# Side-chain substitutions in a minibinder against a bacterial SinR family protein

The target is a bacterial SinR family protein with the sequence: MILLISYDLLGHERPSAYEAVKEVIEGSANSWKKPLYSQWFVETTDTVETWSERLKEVMDKGDKLLVIKVQAPYQGWLPKEIWPWLKERV

The starting minibinder has the sequence: MAERRFGDLTVVIELAKKKMGIFAEIKLEKNGRRLQQVYPVNKTKNKPSEERIERFAAFLADILRRNLGVSEEDIEEAKAWARSLLQ

The predicted pose of the binder on its target:
């Protein structure tokens, strides 16, 4: 299963929050790709709820988090290597 | 590093204190299947609050319940173990 994890953290005054998100995702995902700076595709067997719960632990009140399951169709303008990775796993 | 077995399920928890907080690295192994997860137990290096400790224990309980053969008695033992690691 592939999830898109997308977040909006308060500015650069919280660089440790971005590093904490990275620690959680890289330590918990089976594989991953970054389509955008504050977005991750994760290959996982964990639920949307489980991902939301663990990620919220590094976030503050003003932060925003979205976790959704990726399904076809999808389209975009991203680095070329992302598309085969998605096609093989979605 | 702490290790516990619940039947044929092995659980290893390692606490990592980093600049951005305290992280529980959780490794589960059963029948050759291996899973790793990272759960943030605190945003600082300080001792987590009771509320954070309880959320960690609940998180561990939830991931264990997804494994067939882990009894509710084992779940309660795992929650107590999780609390003791963060004391």
């Amino acid at each position: 299963m592939i999830l898109l994890i997308s977040y909006d953290l308060l500015g650069h005054e919280r660089p440790s929050a971005y590093e904490a998100v990275k620690e959680v995702i890289e330590g918990s995902a089976n594989s991953w790709k970054k389509p955008l700076y504050s977005q991750w595709f994760v290959e996982t067997t964990d639920t949307v709820e489980t991902w939301s719960e663990r990620l919220k632990e590094v976030m503050d009140k003003g932060d925003k988090l979205l976790v959704i399951k990726v399904q076809a169709p999808y389209q975009g303008w991203l680095p070329k290597e992302i598309w085969p990775w998605l096609k093989e796993r979605v | 590093m702490a290790e516990r077995r619940f039947g044929d399920l092995t659980v290893v928890i390692e606490l990592a204190k980093k600049k951005m907080g305290i992280f529980a690295e959780i490794k589960l192994e059963k029948n050759g299947r291996r899973l790793q997860q990272v759960y943030p137990v605190n945003k600082t290096k300080n001792k987590p609050s009771e509320e954070r400790i309880e959320r960690f224990a609940a998180f561990l309980a939830d991931i264990l319940r997804r494994n067939l053969g882990v009894s509710e008695e084992d779940i309660e033992e795992a929650k107590a173990w999780a609390r003791s690691l963060l004391q």

All structures and binding effects described here are predicted by computation, and none is measured in the laboratory.

## Ile13Leu, Arg52Gln, Phe59Tyr and Ala82Val

Consider the binder substitutions Ile13Leu, Arg52Gln, Phe59Tyr and Ala82Val: predicted affinity falls far below that of the parent, the best design so far. In the parent, helical Arg52 forms a salt bridge with target Glu57, Phe59 rests against target Thr50 and Arg54, and the other two make no lasting contact. The candidate cannot be placed reliably on the target. Losing the charge pair may contribute, but no substitution is isolated.

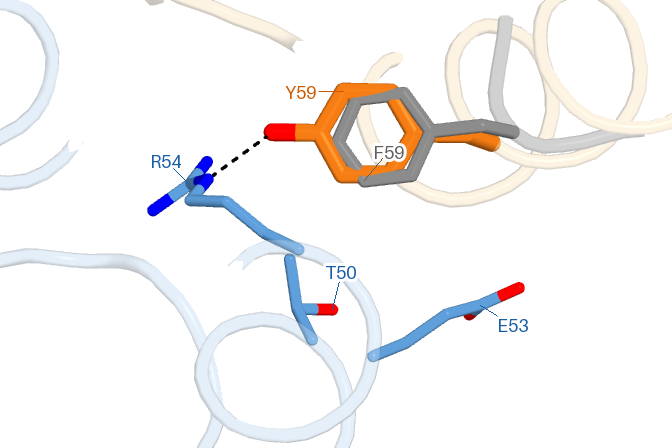
Phe59Tyr near target Thr50, Glu53 and Arg54, with the old side chain gray, the new one orange and target residues blue. The close-ups each come from a single predicted structure, whose polar contacts are dashed; a bond that most other predictions lack is treated as absent in the text.

## Asn67Gln

For Asn67Gln, the computed verdict on binding is neutral, and the parent is retained. Neither amide at this site in the binder's first helix engages the target steadily, so the extra methylene appears to offer little here.

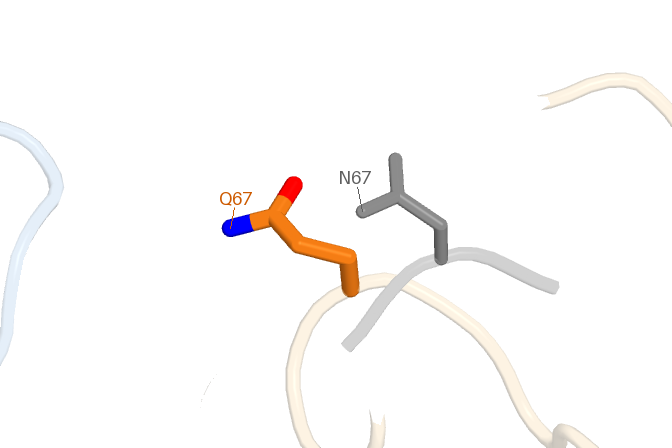
Asn67Gln, with no target residue near enough to be drawn.

## Pro40Ile, Lys43Arg, Arg55Gln and Phe59Ser

The candidate with Pro40Ile, Lys43Arg, Arg55Gln and Phe59Ser is predicted to underperform the parent severely. The parent's Pro40 nestles among target Val24, Arg54, Glu57 and Val58, while its Lys43 and Arg55 pair with target Asp60 and Glu57, respectively. No dependable complex emerges, perhaps because these contacts are disturbed just as the binder loses its Phe59 ring.

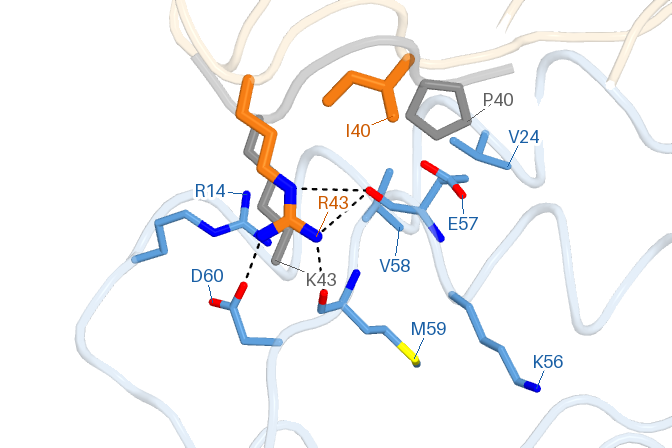
Lys43Arg and Pro40Ile near target Val24, Glu57, Val58 and Asp60.

## Lys18Arg, Met20Val and Val38Tyr

Introducing Lys18Arg, Met20Val and Val38Tyr lowers the modelled affinity. Binder Arg18 preserves the salt bridge to target Glu23, but the shorter Val20 no longer reaches target Ser16. On the binder's fourth strand, Tyr38 gives up valine's contact with target Val24 and backbone hydrogen bond to Ser28, bonding instead to target Glu23 and Arg54. The new polar contacts may not repay the lost packing.

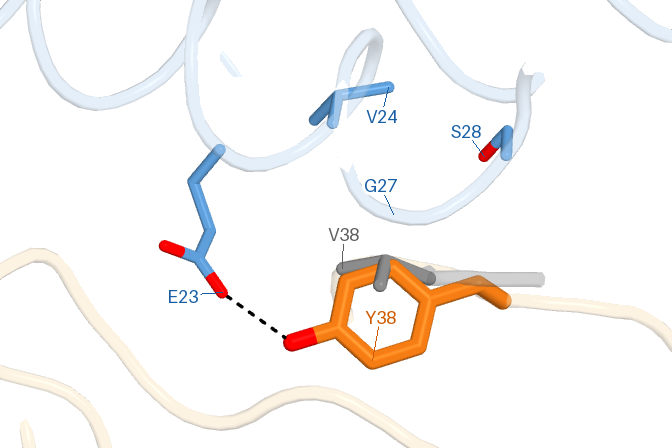
Val38Tyr beside target Glu23, Val24, Gly27 and Ser28.

## Phe23Ala

Consider Phe23Ala: relative to the parent, predicted affinity is greatly lowered. The phenyl ring extends from the binder's third strand to lie against Ala20 and Glu23 on a target helix. With only a methyl group there, the binding arrangement becomes uncertain. The ring probably fills space at the interface and may also support the binder's fold.

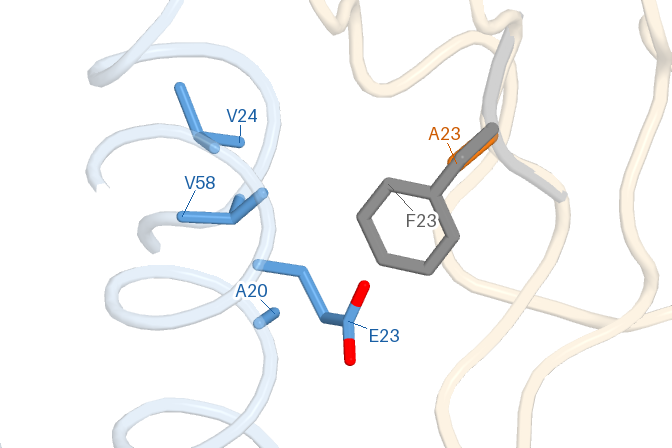
Phe23Ala, overlaid on the parent's pose, with target Ala20, Glu23, Val24 and Val58.

## Met20Val, Leu35Phe, Gln37Met and Arg55Met

For Met20Val, Leu35Phe, Gln37Met and Arg55Met, the predicted effect on binding is strongly unfavorable. The parent's Met20 covers target Ser16, Glu19 and Ala20, and its Leu35 grazes target Thr45. Methionines can reproduce neither binder Gln37's hydrogen bond to target Arg54 nor binder Arg55's salt bridge to target Glu57. These losses are plausible causes, although the candidate yields no trustworthy structure to inspect.

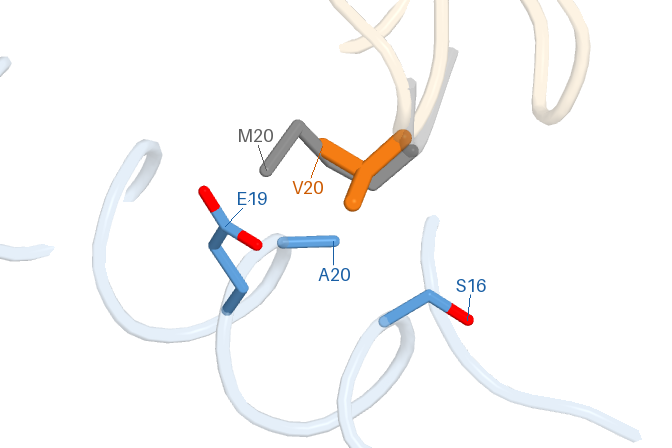
Met20Val near target Ser16, Glu19 and Ala20.

## Val38Asn, Pro40Lys and Arg66Asn

The candidate with Val38Asn, Pro40Lys and Arg66Asn falls far short of the parent in computed binding. The parent's Val38 and Pro40 both touch target Val24, and its Arg66 bonds to target Asp46 and Thr50. The candidate has no well-defined placement, possibly because polar side chains suit the nonpolar patch around target Val24 poorly.

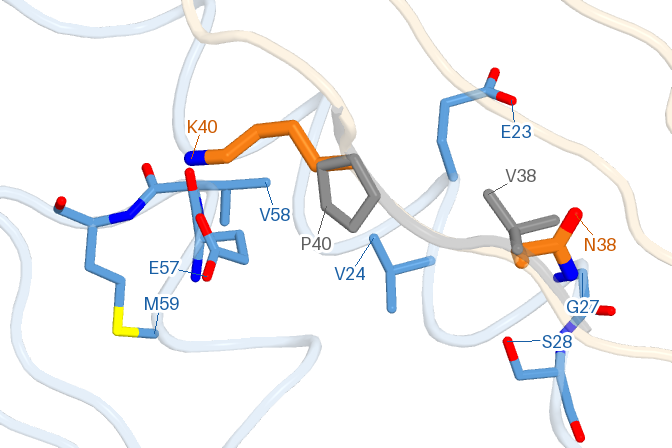
Pro40Lys and Val38Asn, overlaid on the parent's pose, near target Val24, Gly27, Glu57 and Val58.

## Met20Ala, Pro40Asp, Lys43Phe and Arg52His

Introducing Met20Ala, Pro40Asp, Lys43Phe and Arg52His sharply lowers expected affinity. The binder loses methionine's bulk and the lysine and arginine that pair with target Asp60 and Glu57, while its new Asp40 would sit beside that same glutamate. Charge mismatch is a reasonable inference, though the new geometry is unresolved.

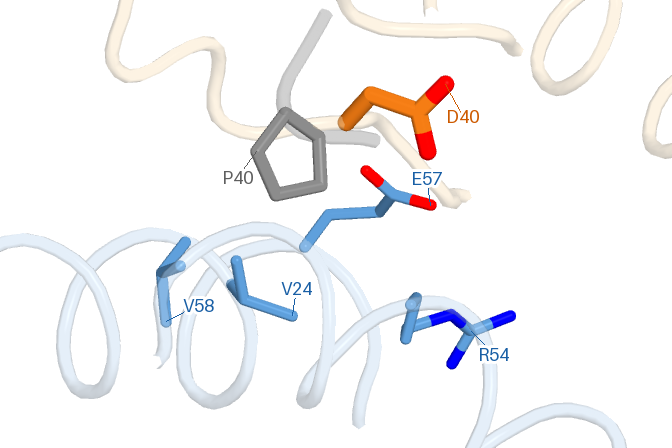
Pro40Asp, overlaid on the parent's pose, among target Val24, Arg54, Glu57 and Val58.

## Lys43Asn

Consider Lys43Asn, which leaves predicted affinity far below the parent's. This binder loop lysine lies along target Val58, donates a hydrogen bond to the backbone of target Met59 and pairs with target Asp60. Asparagine instead bonds to the backbone of target Gly27, and the binder sits differently. Lysine's reach and charge thus seem to help fix the binder's position.

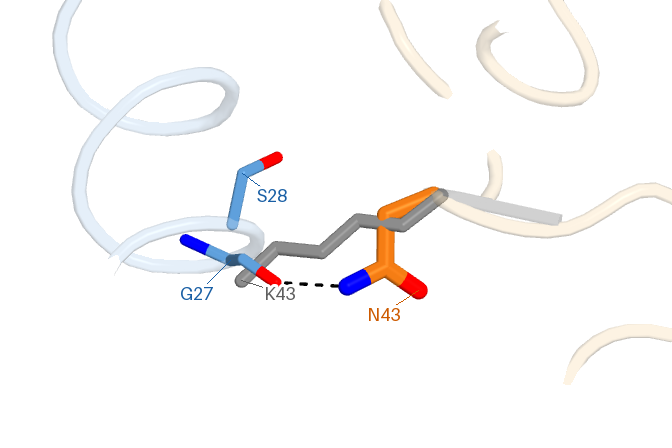
Lys43Asn near target Gly27 and Ser28, with the parent overlaid on the new pose.

## Lys18Tyr, Phe23Val and Arg66Leu

For Lys18Tyr, Phe23Val and Arg66Leu, the modelled binding verdict is highly unfavorable. The substitutions remove the partners of target Glu23 and Asp46 in two salt bridges and shrink the side chain covering target Ala20. No credible complex results. The earlier Phe23Ala result makes the missing ring a suspect, without excluding the lost charges.

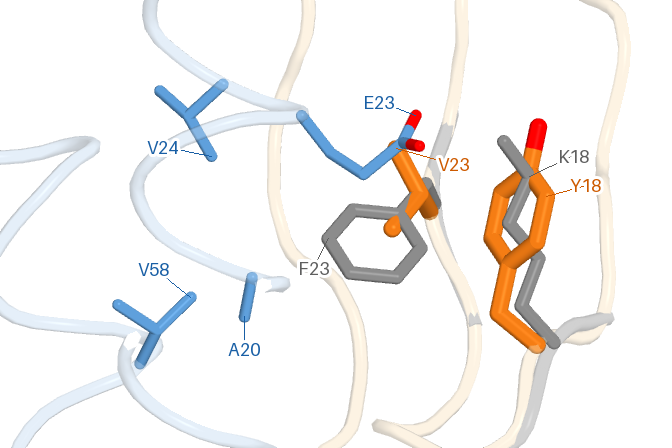
Phe23Val and Lys18Tyr, overlaid on the parent's pose, with target Ala20, Glu23, Val24 and Val58.

## Phe59Tyr

The candidate with Phe59Tyr alone is predicted to outbind the parent, and replaces it. Tyrosine keeps the ring against target Thr50 and Arg54, adds contact with target Glu53 and forms a hydrogen bond to that arginine. A hydroxyl plausibly suits these polar surroundings. The first candidate's decline therefore probably involves its other substitutions.

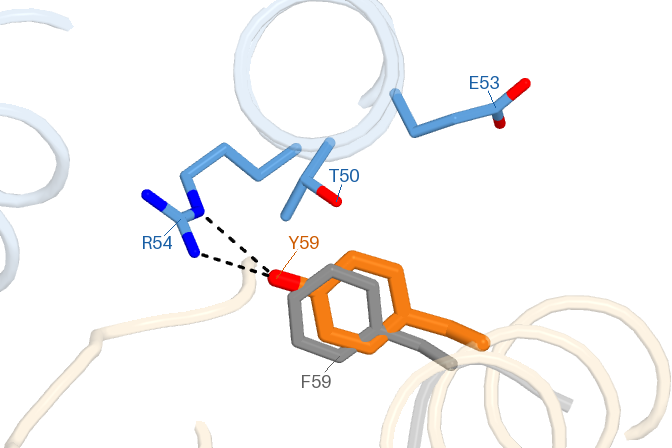
Phe59Tyr beside target Thr50, Glu53 and Arg54.

## Gln37Arg, Asp62Glu and Ala78Val

Introducing Gln37Arg, Asp62Glu and Ala78Val raises computed affinity, and all three are carried forward. On the fourth strand, binder Arg37 trades glutamine's contacts with target Arg54 for a salt bridge to target Asp46 and a hydrogen bond to target Thr45. Binder Arg66 and Asn67 also gain bonds to that threonine. This network may outweigh repulsion from nearby target Arg54. Binder Glu62 only brushes target Thr50 and Val78 has no stable contact, but neither can be ruled out as a contributor.

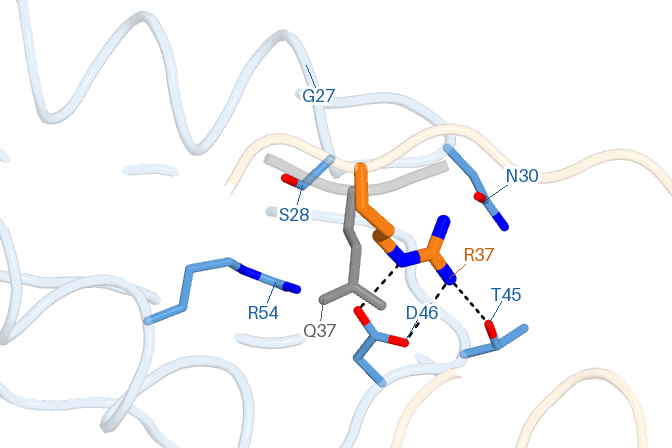
Gln37Arg among target Ser28, Thr45, Asp46 and Arg54.

## Arg37His, Tyr59Gln and Ile63Glu

Consider Arg37His, Tyr59Gln and Ile63Glu: predicted affinity drops steeply from the new parent's. Binder His37 loses the bonds to target Thr45 and Asp46, and Gln59 replaces aromatic packing with a hydrogen bond to the backbone of target Thr50. Where isoleucine makes only glancing contact, binder Glu63 pairs with target Arg54 but approaches the like-charged target Asp46. The added salt bridge apparently cannot offset the rest.

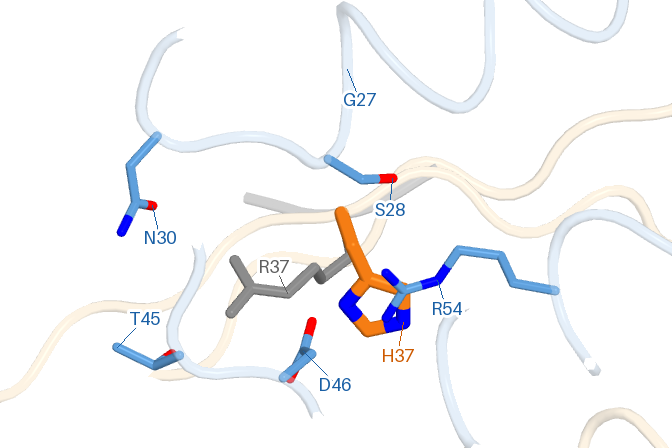
Arg37His among target Ser28, Thr45, Asp46 and Arg54.

## Asn67Gln alongside Arg37

For Asn67Gln in this parent, the predicted binding verdict is neutral, and the substitution is not adopted. Binder Asn67 hydrogen-bonds to target Thr45 and Asp46, whereas glutamine concentrates on the threonine, including its backbone. Binder Arg66 meanwhile loses its own bond to that backbone, so gains and losses may cancel.

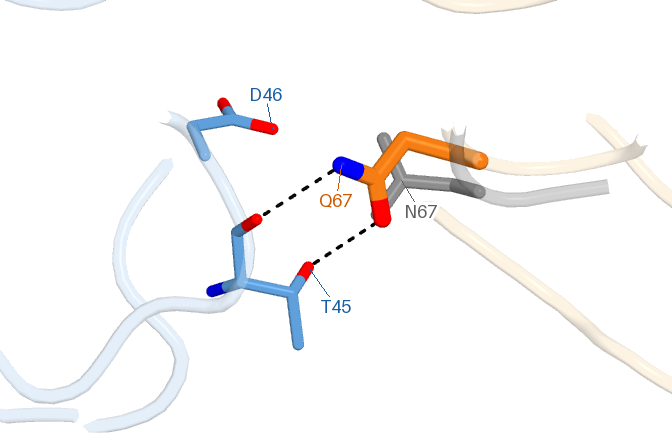
Asn67Gln beside target Thr45 and Asp46.

## Gln36Ser, Val38Ser and Pro40Tyr

The candidate with Gln36Ser, Val38Ser and Pro40Tyr is expected to bind far more weakly than the parent. Binder Gln36 merely skims target Gly27 and Ser28, but Val38 and Pro40 together cover target Val24 and Val58. Serine offers less nonpolar surface, and tyrosine may be too large for proline's place. Without a reliable model of the complex, both explanations remain tentative.

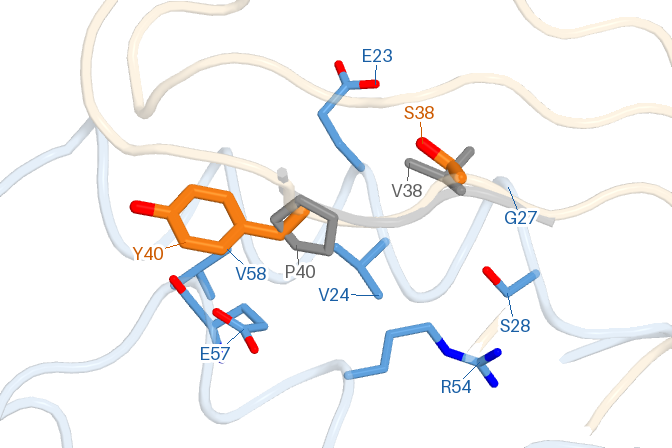
Pro40Tyr and Val38Ser, overlaid on the parent's pose, near target Val24, Gly27, Glu57 and Val58.

## Lys19Glu, Tyr59Phe, Arg66Asn and Asn67Gln

Introducing Lys19Glu, Tyr59Phe, Arg66Asn and Asn67Gln raises predicted affinity, and this candidate becomes the parent. Binder Asn66 relinquishes arginine's contacts with target Thr47 and the Thr45 backbone. Binder Gln67 now bonds to that backbone while keeping asparagine's bonds to target Thr45 and Asp46. Glutamine, neutral alone, may profit from a shorter neighbor. Binder Phe59 retains the ring contacts without the hydrogen bond to target Arg54, so the hydroxyl seems dispensable here. Binder loop position 19 has no persistent contact before or after, leaving any contribution unexplained.

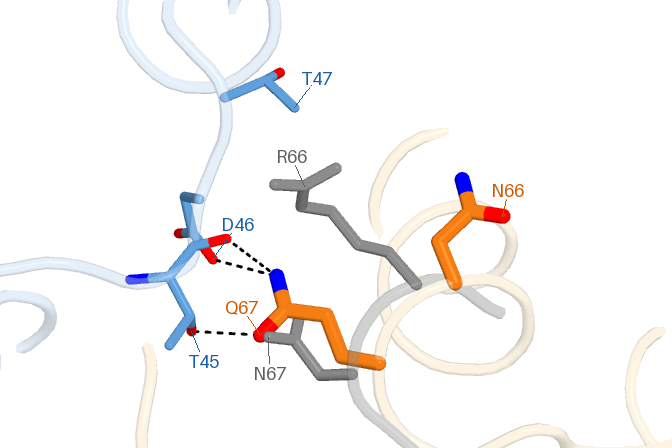
Asn67Gln and Arg66Asn near target Thr45, Asp46 and Thr47.

## Glu19Lys, Arg37Gln, Gln67Asn and Val78Ala

Consider the reversions Glu19Lys, Arg37Gln, Gln67Asn and Val78Ala: modelled affinity is greatly reduced. Binder Gln37 and Asn67 still hydrogen-bond to target Asp46, but the salt bridge and their bonds to target Thr45 disappear. Because binder positions 19 and 78 remain without steady partners, the weakened polar network is the likeliest explanation.

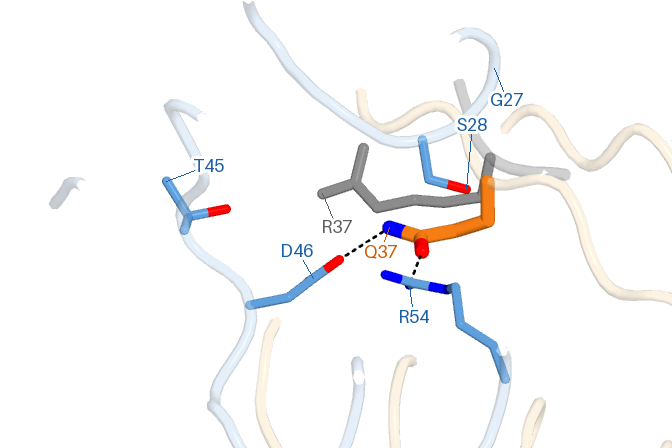
Arg37Gln among target Ser28, Thr45, Asp46 and Arg54.

## Arg33Val, Gln36Arg, Glu62Asp and Gln67Asp

For Arg33Val, Gln36Arg, Glu62Asp and Gln67Asp, the computed binding verdict is unfavorable, and the parent stands. Binder positions 33 and 62 lose only marginal contacts, and Arg36 gains a hydrogen bond to the backbone of target Gly27. Binder Asp67, however, forfeits glutamine's hydrogen bonds and puts a negative charge beside target Asp46, which probably costs more.

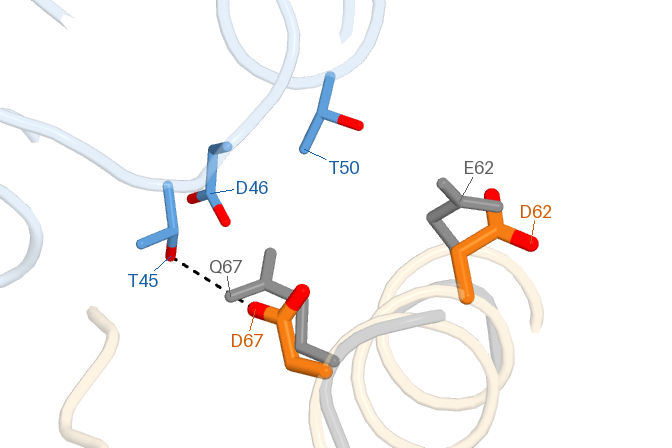
Gln67Asp and Glu62Asp near target Thr45, Asp46 and Thr50.

## The final design and the target's preferences

The best design overall carries Lys19Glu, Gln37Arg, Asp62Glu, Arg66Asn, Asn67Gln and Ala78Val. It is predicted to bind far better than the starting design, through a confidently modelled interface.

Its sequence is: MAERRFGDLTVVIELAKKEMGIFAEIKLEKNGRRLQRVYPVNKTKNKPSEERIERFAAFLAEILRNQLGVSEEDIEEVKAWARSLLQ

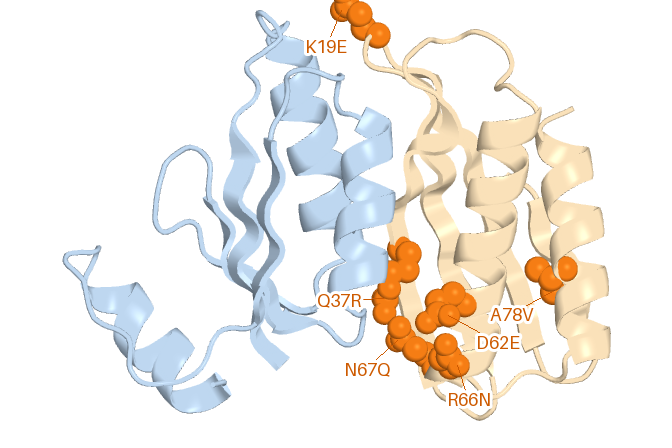
The final complex, with the target pale blue, the binder pale orange and side chains that differ from the start as orange spheres.

The predictions favor nonpolar binder side chains against the target's helices: Met20 and Phe23 over target Ala20, compact Val38 and Pro40 around target Val24, and an aromatic ring at position 59 against target Thr50 and Arg54. They also favor positive partners for the target's acids, with binder Lys18 meeting Glu23, Arg52 and Arg55 meeting Glu57, and Lys43 meeting Asp60. Target Thr45 and Asp46 are best served by binder Arg37 and the long, neutral Gln67, accompanied by Asn66. Single substitutions support the roles of binder Phe23 and Lys43 and a benefit from Tyr59 in the starting design; the other preferences are inferred from contacts and combined changes.

The predictions disfavor removing the binder's rings at 23 and 59, shortening Lys43, placing polar or bulky side chains at 38 and 40, and bringing a carboxylate close to target Asp46 or Glu57.